# Nanobody recognition of a Stomatobaculum protein

The surface in question is a largely helical patch on a transposon-transfer assisting family protein from Stomatobaculum. It mixes leucines, a methionine and a tyrosine with polar and acidic groups, and a nanobody covers it with its three binding loops, CDR1 to CDR3.

Target sequence: MVFTKDEKTLLILYGEKNRSGTLKNLFLMRGQLQTDEKALSALTDAVIRKLGGMTDAEFDGLNLLDAVRSSNAGT

Starting nanobody: EVQLVESGGGVVQPGRSLRLSCAASGFNINLAVMHWVRQAPGKGLEWIGNIIVADFTRYNPSLKSLVTISRDDSTNTLYLQMNSLRAEDTAIYYCARMSRPYTIRPRNPDNFDYWGKGTLVTVSS

A model of the two together, with the target as the first chain:
Amino acid sequence: MVFTKDEKTLLILYGEKNRSGTLKNLFLMRGQLQTDEKALSALTDAVIRKLGGMTDAEFDGLNLLDAVRSSNAGT
Amino acid sequence: EVQLVESGGGVVQPGRSLRLSCAASGFNINLAVMHWVRQAPGKGLEWIGNIIVADFTRYNPSLKSLVTISRDDSTNTLYLQMNSLRAEDTAIYYCARMSRPYTIRPRNPDNFDYWGKGTLVTVSS
């Protein structure tokens, strides 16, 4: 599974320790987008589709946890 | 450590434009959901807008025509451009990093894990 730069950024922003948690976060965010936000909706939908098409093991192999932790870094 | 430092505030005449900066350290601003929020004297917090992934921005509908949020990856800096300033734009302006889980619009201050100290903008002749 190949993610673009923007898709990977979205995964980092909304990522959790497992695939189902990440999908939940993306679905919640997707539901808050306005109808005129077509580009962000399309980006989000693309990430959701790619996550839906992979196994939990494939998701774990993306190694997102370190990137998510860095994006949440406090002291 | 995470730090956010706003700058660019000051006294400006009505009708003028002003660009505020928010220098971020301790994290990559492009891997966060960043917001601008302001507080006028004696008022509550007012959300200005955010920037999410790439250049996707959202704005408070009441301010949408007057403000632009952008960022510079090379300097890890967030910007707020304000145009046609009015006396009611007098406020302390804050940049803030949203904590997880990310909503599109914050509901209260607890949605942010780090705030800057703020920069005062006074619109006065």

All structures and binding changes here are computed predictions, not measurements. Numbering runs sequentially along each chain and follows no antibody scheme. Each variant is built on, and compared with, the best design so far.

## G26D+A54P

Checked in silico, G26D+A54P looks like a downgrade. Binder Gly26 originally grazes target Ala73, and Ala54 rests against target Asp6. The variant has no reliable pose, so the cause is unclear, although proline may strain CDR2.

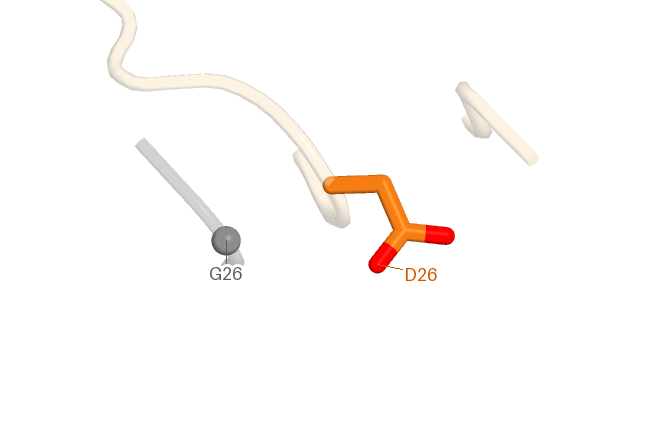
G26D, with no target residue near enough to draw; close-ups show old side chains in gray, new ones in orange and target residues in blue. In every panel, a dashed line is a polar contact in that particular model; the description keeps to bonds found in a majority of the models.

## V53H+R100L+I104M

As a result of V53H+R100L+I104M, predicted affinity decreases. Binder Val53 lies against target Asp6, Thr9 and Leu43, and Ile104 against target Met29, Gln32 and Leu33. The new contacts are uncertain, but leucine lacks the polar group of Arg100, which hydrogen-bonds to the target backbone at Ile12 and Leu13.

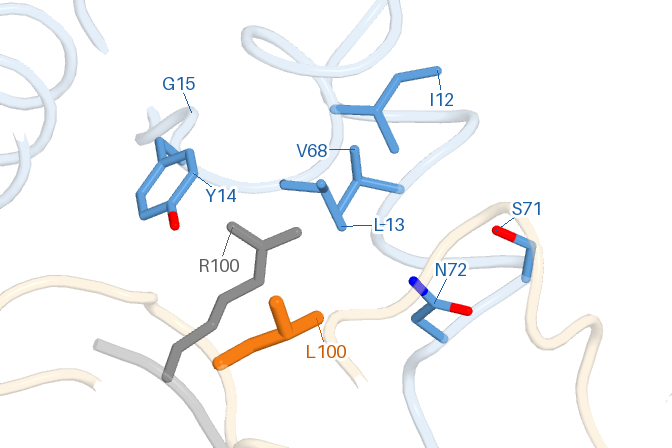
R100L beside target Ile12, Leu13, Ser71 and Asn72.

## A32W+R97T+R100S

Calculations indicate that A32W+R97T+R100S disfavors complex formation. Binder Arg97, which hydrogen-bonds to the target backbone at Asn72 and Ala73, is removed along with Arg100. No dependable pose emerges; the shorter replacements may not reach these partners, or tryptophan may crowd CDR1.

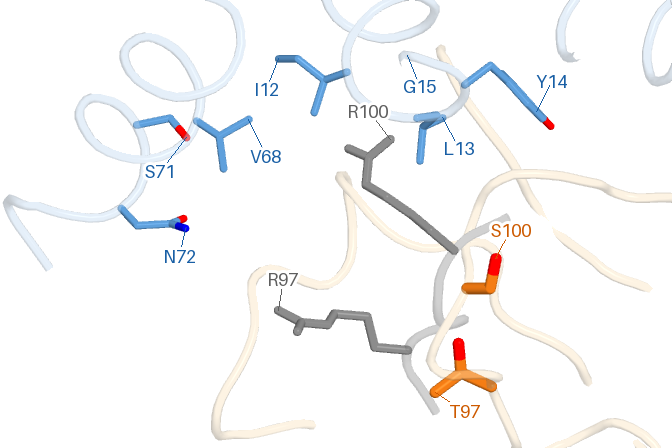
R100S and R97T with target Ile12, Leu13 and Asn72.

## G26N+A32V+F56R

The expected effect of G26N+A32V+F56R on affinity is strongly detrimental. Binder Phe56 covers target Ala39 and Leu40. The variant cannot be placed with confidence, but a charged arginine plausibly suits this nonpolar spot poorly.

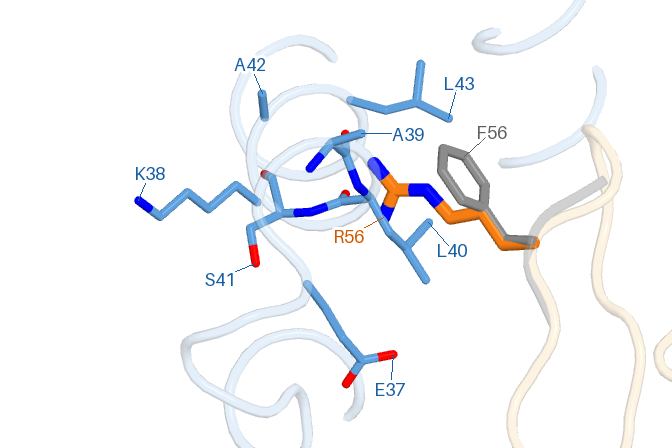
F56R, overlaid on the earlier pose, near target Ala39 and Leu40.

## V53Y+R100V

If V53Y+R100V is made, binding is predicted to be poorer. The new arrangement is unresolved. Tyrosine may be too large for Val53's place against the target helices, and valine cannot reproduce Arg100's side-chain hydrogen bonding.

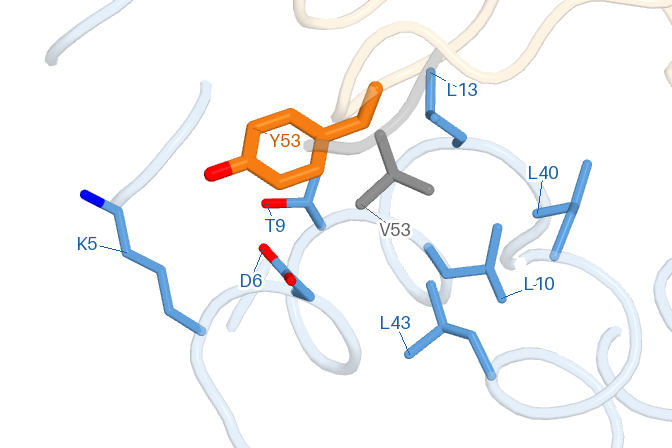
V53Y among target Asp6, Thr9 and Leu43.

## V33M+T103S+I104S

In silico, V33M+T103S+I104S looks like a step down. Binder Val33 and Thr103 only skim the target, whereas Ile104 nestles against it. Serine would leave target Met29 and Leu33 less covered, though no trustworthy pose confirms this.

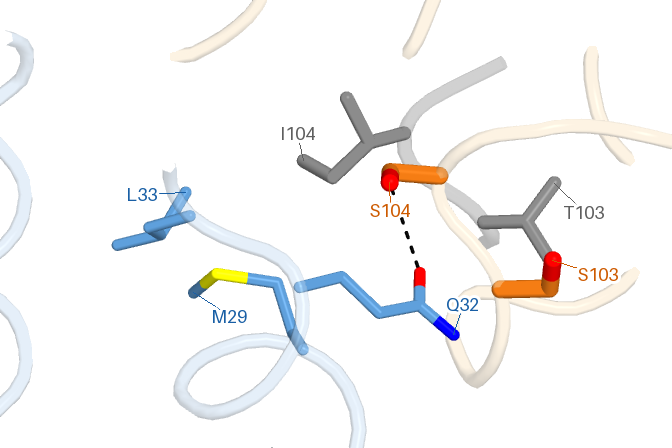
I104S and T103S facing target Met29, Gln32 and Leu33.

## V53I+Y102N

With V53I+Y102N, modelled affinity falls. Binder Tyr102 leans on target Leu13 and Tyr14. The variant's contacts are unknown, but asparagine offers less nonpolar surface there, and isoleucine may overfill position 53.

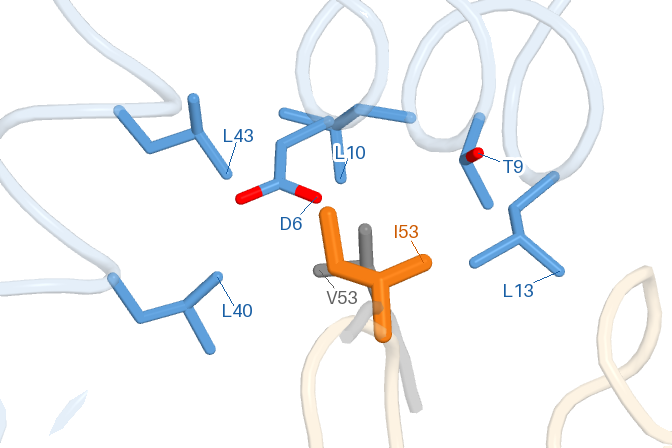
V53I near target Asp6, Thr9, Leu10 and Leu43.

## L31Q+A32I+R97S

The calculations suggest that L31Q+A32I+R97S works against complex formation. Binder Leu31's nonpolar contact with target Ile12 and Arg97's hydrogen bonds may both be forfeited, but the pose is too uncertain to tell. The starting nanobody remains the best design so far.

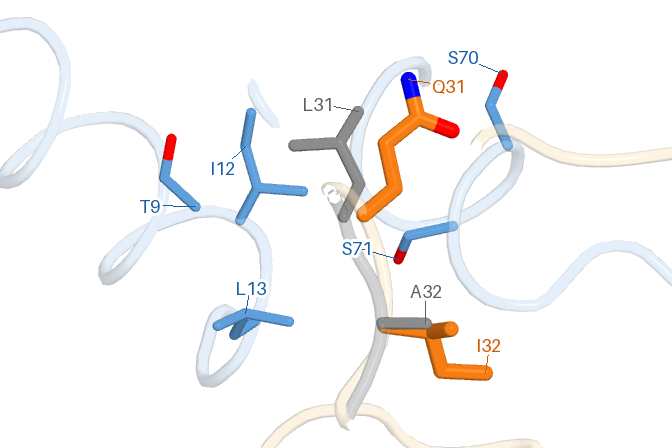
L31Q and A32I, overlaid on the earlier pose, near target Thr9, Ile12 and Leu13.

## Y102L+T103R+I104L

The predicted effect of Y102L+T103R+I104L on affinity is beneficial. Binder Leu102 keeps contact with target Tyr14, exchanges target Leu13 for Asn25, and adds a backbone hydrogen bond to target Gln32. Leu104 preserves the isoleucine's contacts, and Arg103 stays peripheral.

Elsewhere, binder Val33 settles on target Leu13 and Val53 on target Leu10. Arg100 gains a salt bridge with target Glu16, while it and Arg97 lose hydrogen bonds to the target backbone. The smaller residue at 102 may let the interface reseat, but no edit is isolated. All three are carried forward.

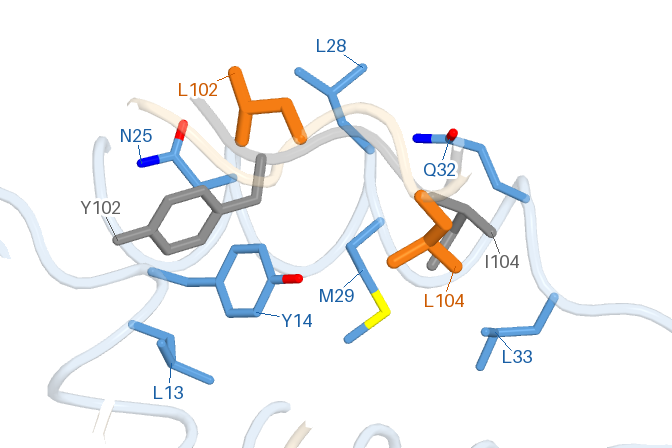
I104L and Y102L with target Tyr14, Asn25, Met29 and Gln32.

## I52F+R58H

If I52F+R58H is made, binding is expected to be better. Where binder Ile52 touches only target Leu40, Phe52 also reaches target Leu10, Tyr14 and Met29, suggesting that the ring fills a hydrophobic hollow between helices. His58 replaces the salt bridge to target Glu37 with a hydrogen bond.

The added burial may outweigh the contacts that Leu31 loses with target Ile12 and Val53 with target Leu43. Both edits are kept.

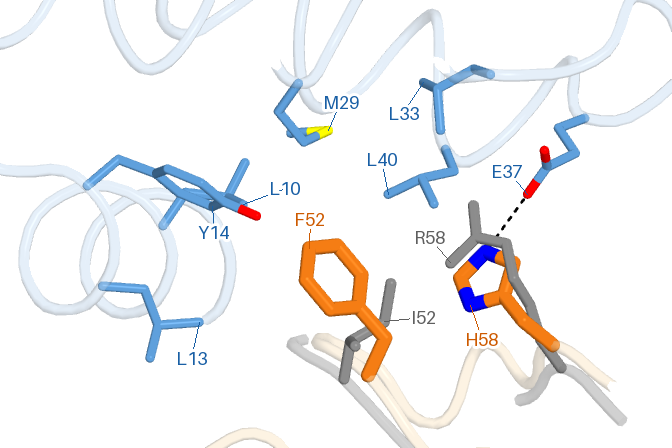
I52F and R58H with target Leu10, Tyr14, Met29, Glu37 and Leu40.

## A54K+R100S+L104W

Checked in silico, A54K+R100S+L104W looks like a major downgrade. Binder Lys54 still meets target Asp6, but Ser100 loses the salt bridge to target Glu16 and finds no lasting partner. Trp104 touches target Met29 and Leu33 but gives up the packing and backbone hydrogen bond with target Gln32, perhaps because its bulk displaces the loop.

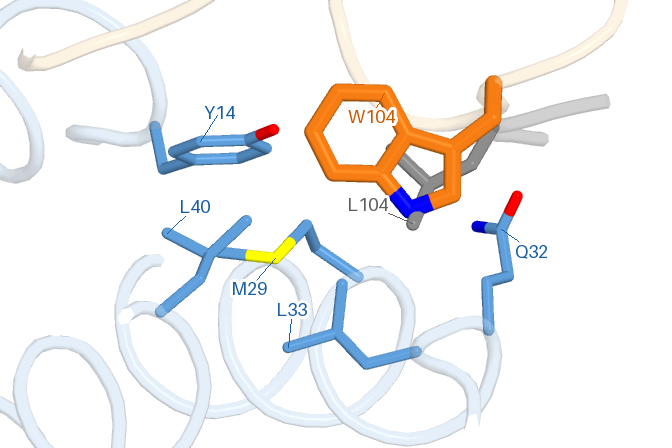
L104W against target Met29, Gln32 and Leu33.

## L31T+L102D

As a result of L31T+L102D, predicted affinity drops sharply. Binder Leu31 is marginal in the best design so far, whereas Leu102 sits against target Tyr14 and Asn25. No convincing pose is found, but burying aspartate's charge there would probably be costly.

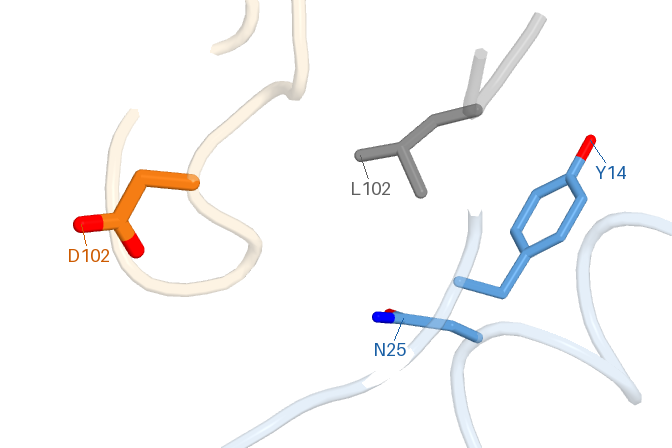
L102D, overlaid on the earlier pose, beside target Tyr14 and Asn25.

## V33L+A54Y+H58I

Calculations indicate that V33L+A54Y+H58I strongly disfavors the complex. Binder Tyr54 extends beyond target Asp6 to Ala39 and Leu43. However, Leu33 loses hold of target Leu13, Ile58 cannot hydrogen-bond to target Glu37, and Phe52 slips off target Met29. Added contact in one place apparently fails to repay the disturbance elsewhere.

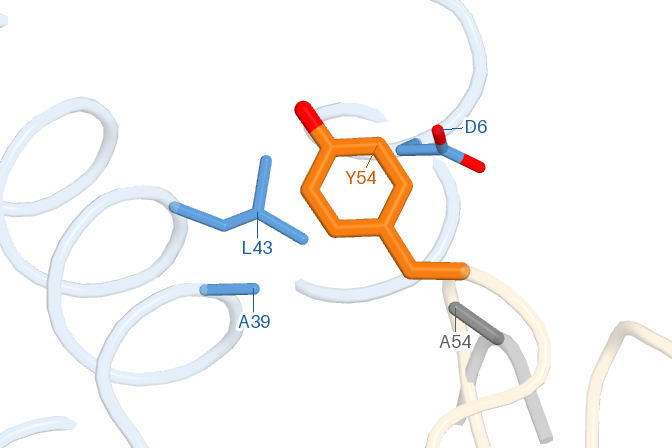
A54Y with target Asp6, Ala39 and Leu43.

## V53T+F56L

The computed effect of V53T+F56L on affinity is severely detrimental. The variant's placement is uncertain. Threonine would bring a hydroxyl to where binder Val53 meets target Asp6, Thr9 and Leu10, and leucine may cover target Ala39 and Leu40 less well than Phe56's flat ring.

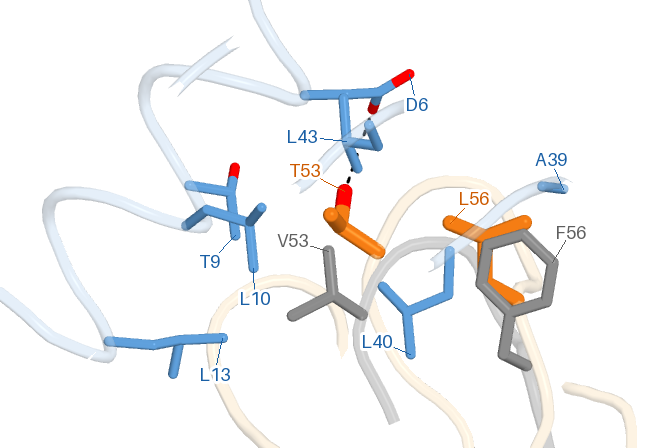
V53T and F56L near target Thr9, Leu10, Ala39 and Leu40.

## N30Q+L104Q

If N30Q+L104Q is made, binding is predicted to be much poorer. Binder position 30 stays at the fringe. Gln104 touches target Leu33 but loses Leu104's contacts with target Met29 and Gln32, including the backbone hydrogen bond. A nonpolar side chain may help hold that backbone in place.

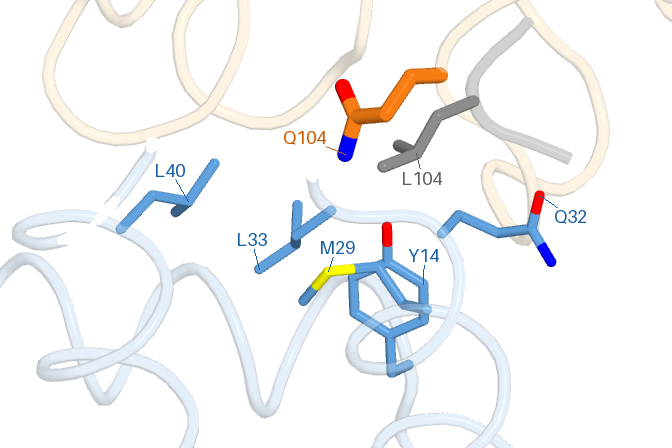
L104Q beside target Met29, Gln32 and Leu33.

## V33Y+R100N

In silico, V33Y+R100N looks like a large step down. Without a reliable pose the reasons are tentative: tyrosine may not fit where binder Val33 meets target Leu13, and neutral asparagine cannot keep Arg100's salt bridge to target Glu16.

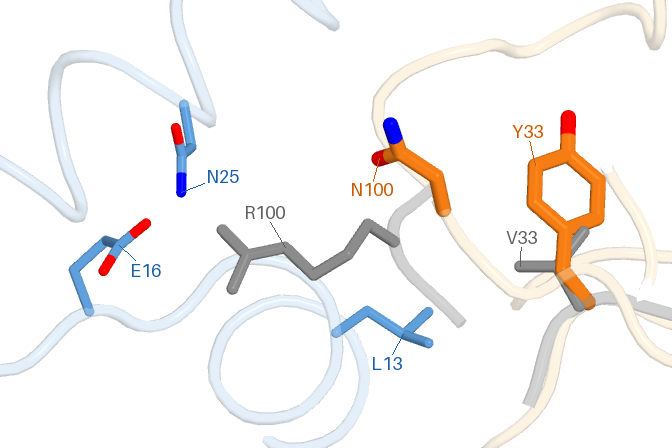
R100N and V33Y with target Leu13, Glu16 and Asn25.

## F27V+N28L

With F27V+N28L, predicted affinity increases. Neither CDR1 position holds a stable target contact before or after, so direct contacts do not explain the gain.

CDR3 does adjust. Binder Arg100 trades its salt bridge for a hydrogen bond to the backbone of target Ile12, Leu102 gains target Leu13, and Leu104 gains target Leu33, while Pro101 releases target Leu13 and Tyr14. An indirect effect on loop shape is possible. Both edits are kept.

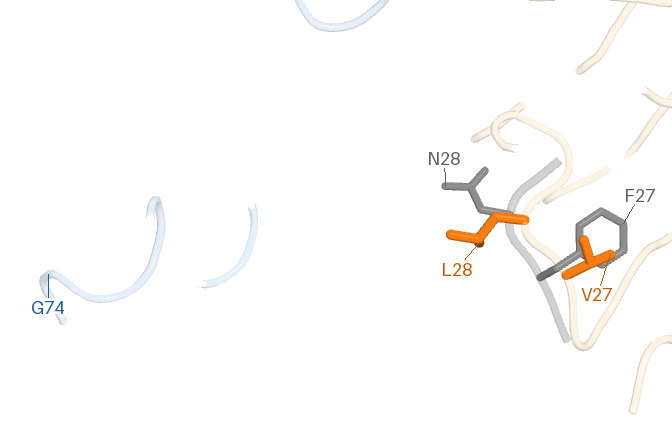
N28L and F27V with target Gly74.

## The resulting design

The best design overall combines F27V+N28L+I52F+R58H+Y102L+T103R+I104L. It is predicted to bind far better than the start, with moderate confidence in the modelled interface.

Final nanobody: EVQLVESGGGVVQPGRSLRLSCAASGVLINLAVMHWVRQAPGKGLEWIGNIFVADFTHYNPSLKSLVTISRDDSTNTLYLQMNSLRAEDTAIYYCARMSRPLRLRPRNPDNFDYWGKGTLVTVSS

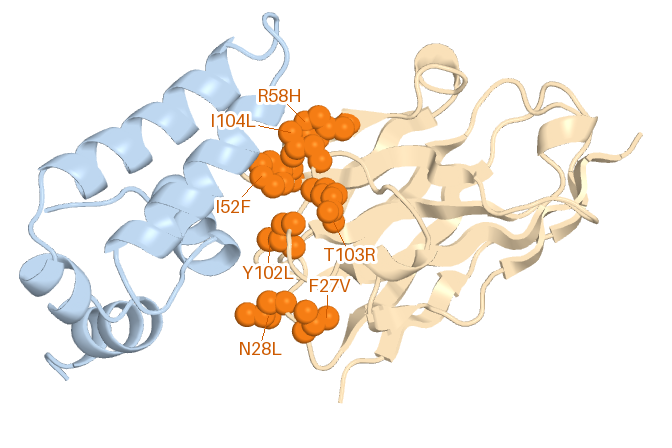
The final complex, with the target pale blue, the binder pale orange and the changed side chains as orange spheres.

## What this target wants from a binder

The predictions favor nonpolar cover for the target's helices. Aromatic rings suit binder position 52, against target Leu10, Tyr14, Met29 and Leu40, and position 56, over target Ala39 and Leu40. Leucines suit 102, beside target Leu13 and Tyr14, and 104, beside target Gln32 and Leu33, where the binder's backbone also forms hydrogen bonds. Compact Val33, Val53 and Ala54 complete the binder's packing. For polar contacts, the models favor Arg100 reaching the target backbone at Ile12, Leu13 and Gly15, and a hydrogen-bonding residue at 58 facing target Glu37.

The predictions disfavor variants that replace binder Arg100 or Phe56, put polar side chains at 102 or 104, or add bulk at 33, 53, 54 or 104. Because every variant combines edits, these preferences remain inferences for any single position.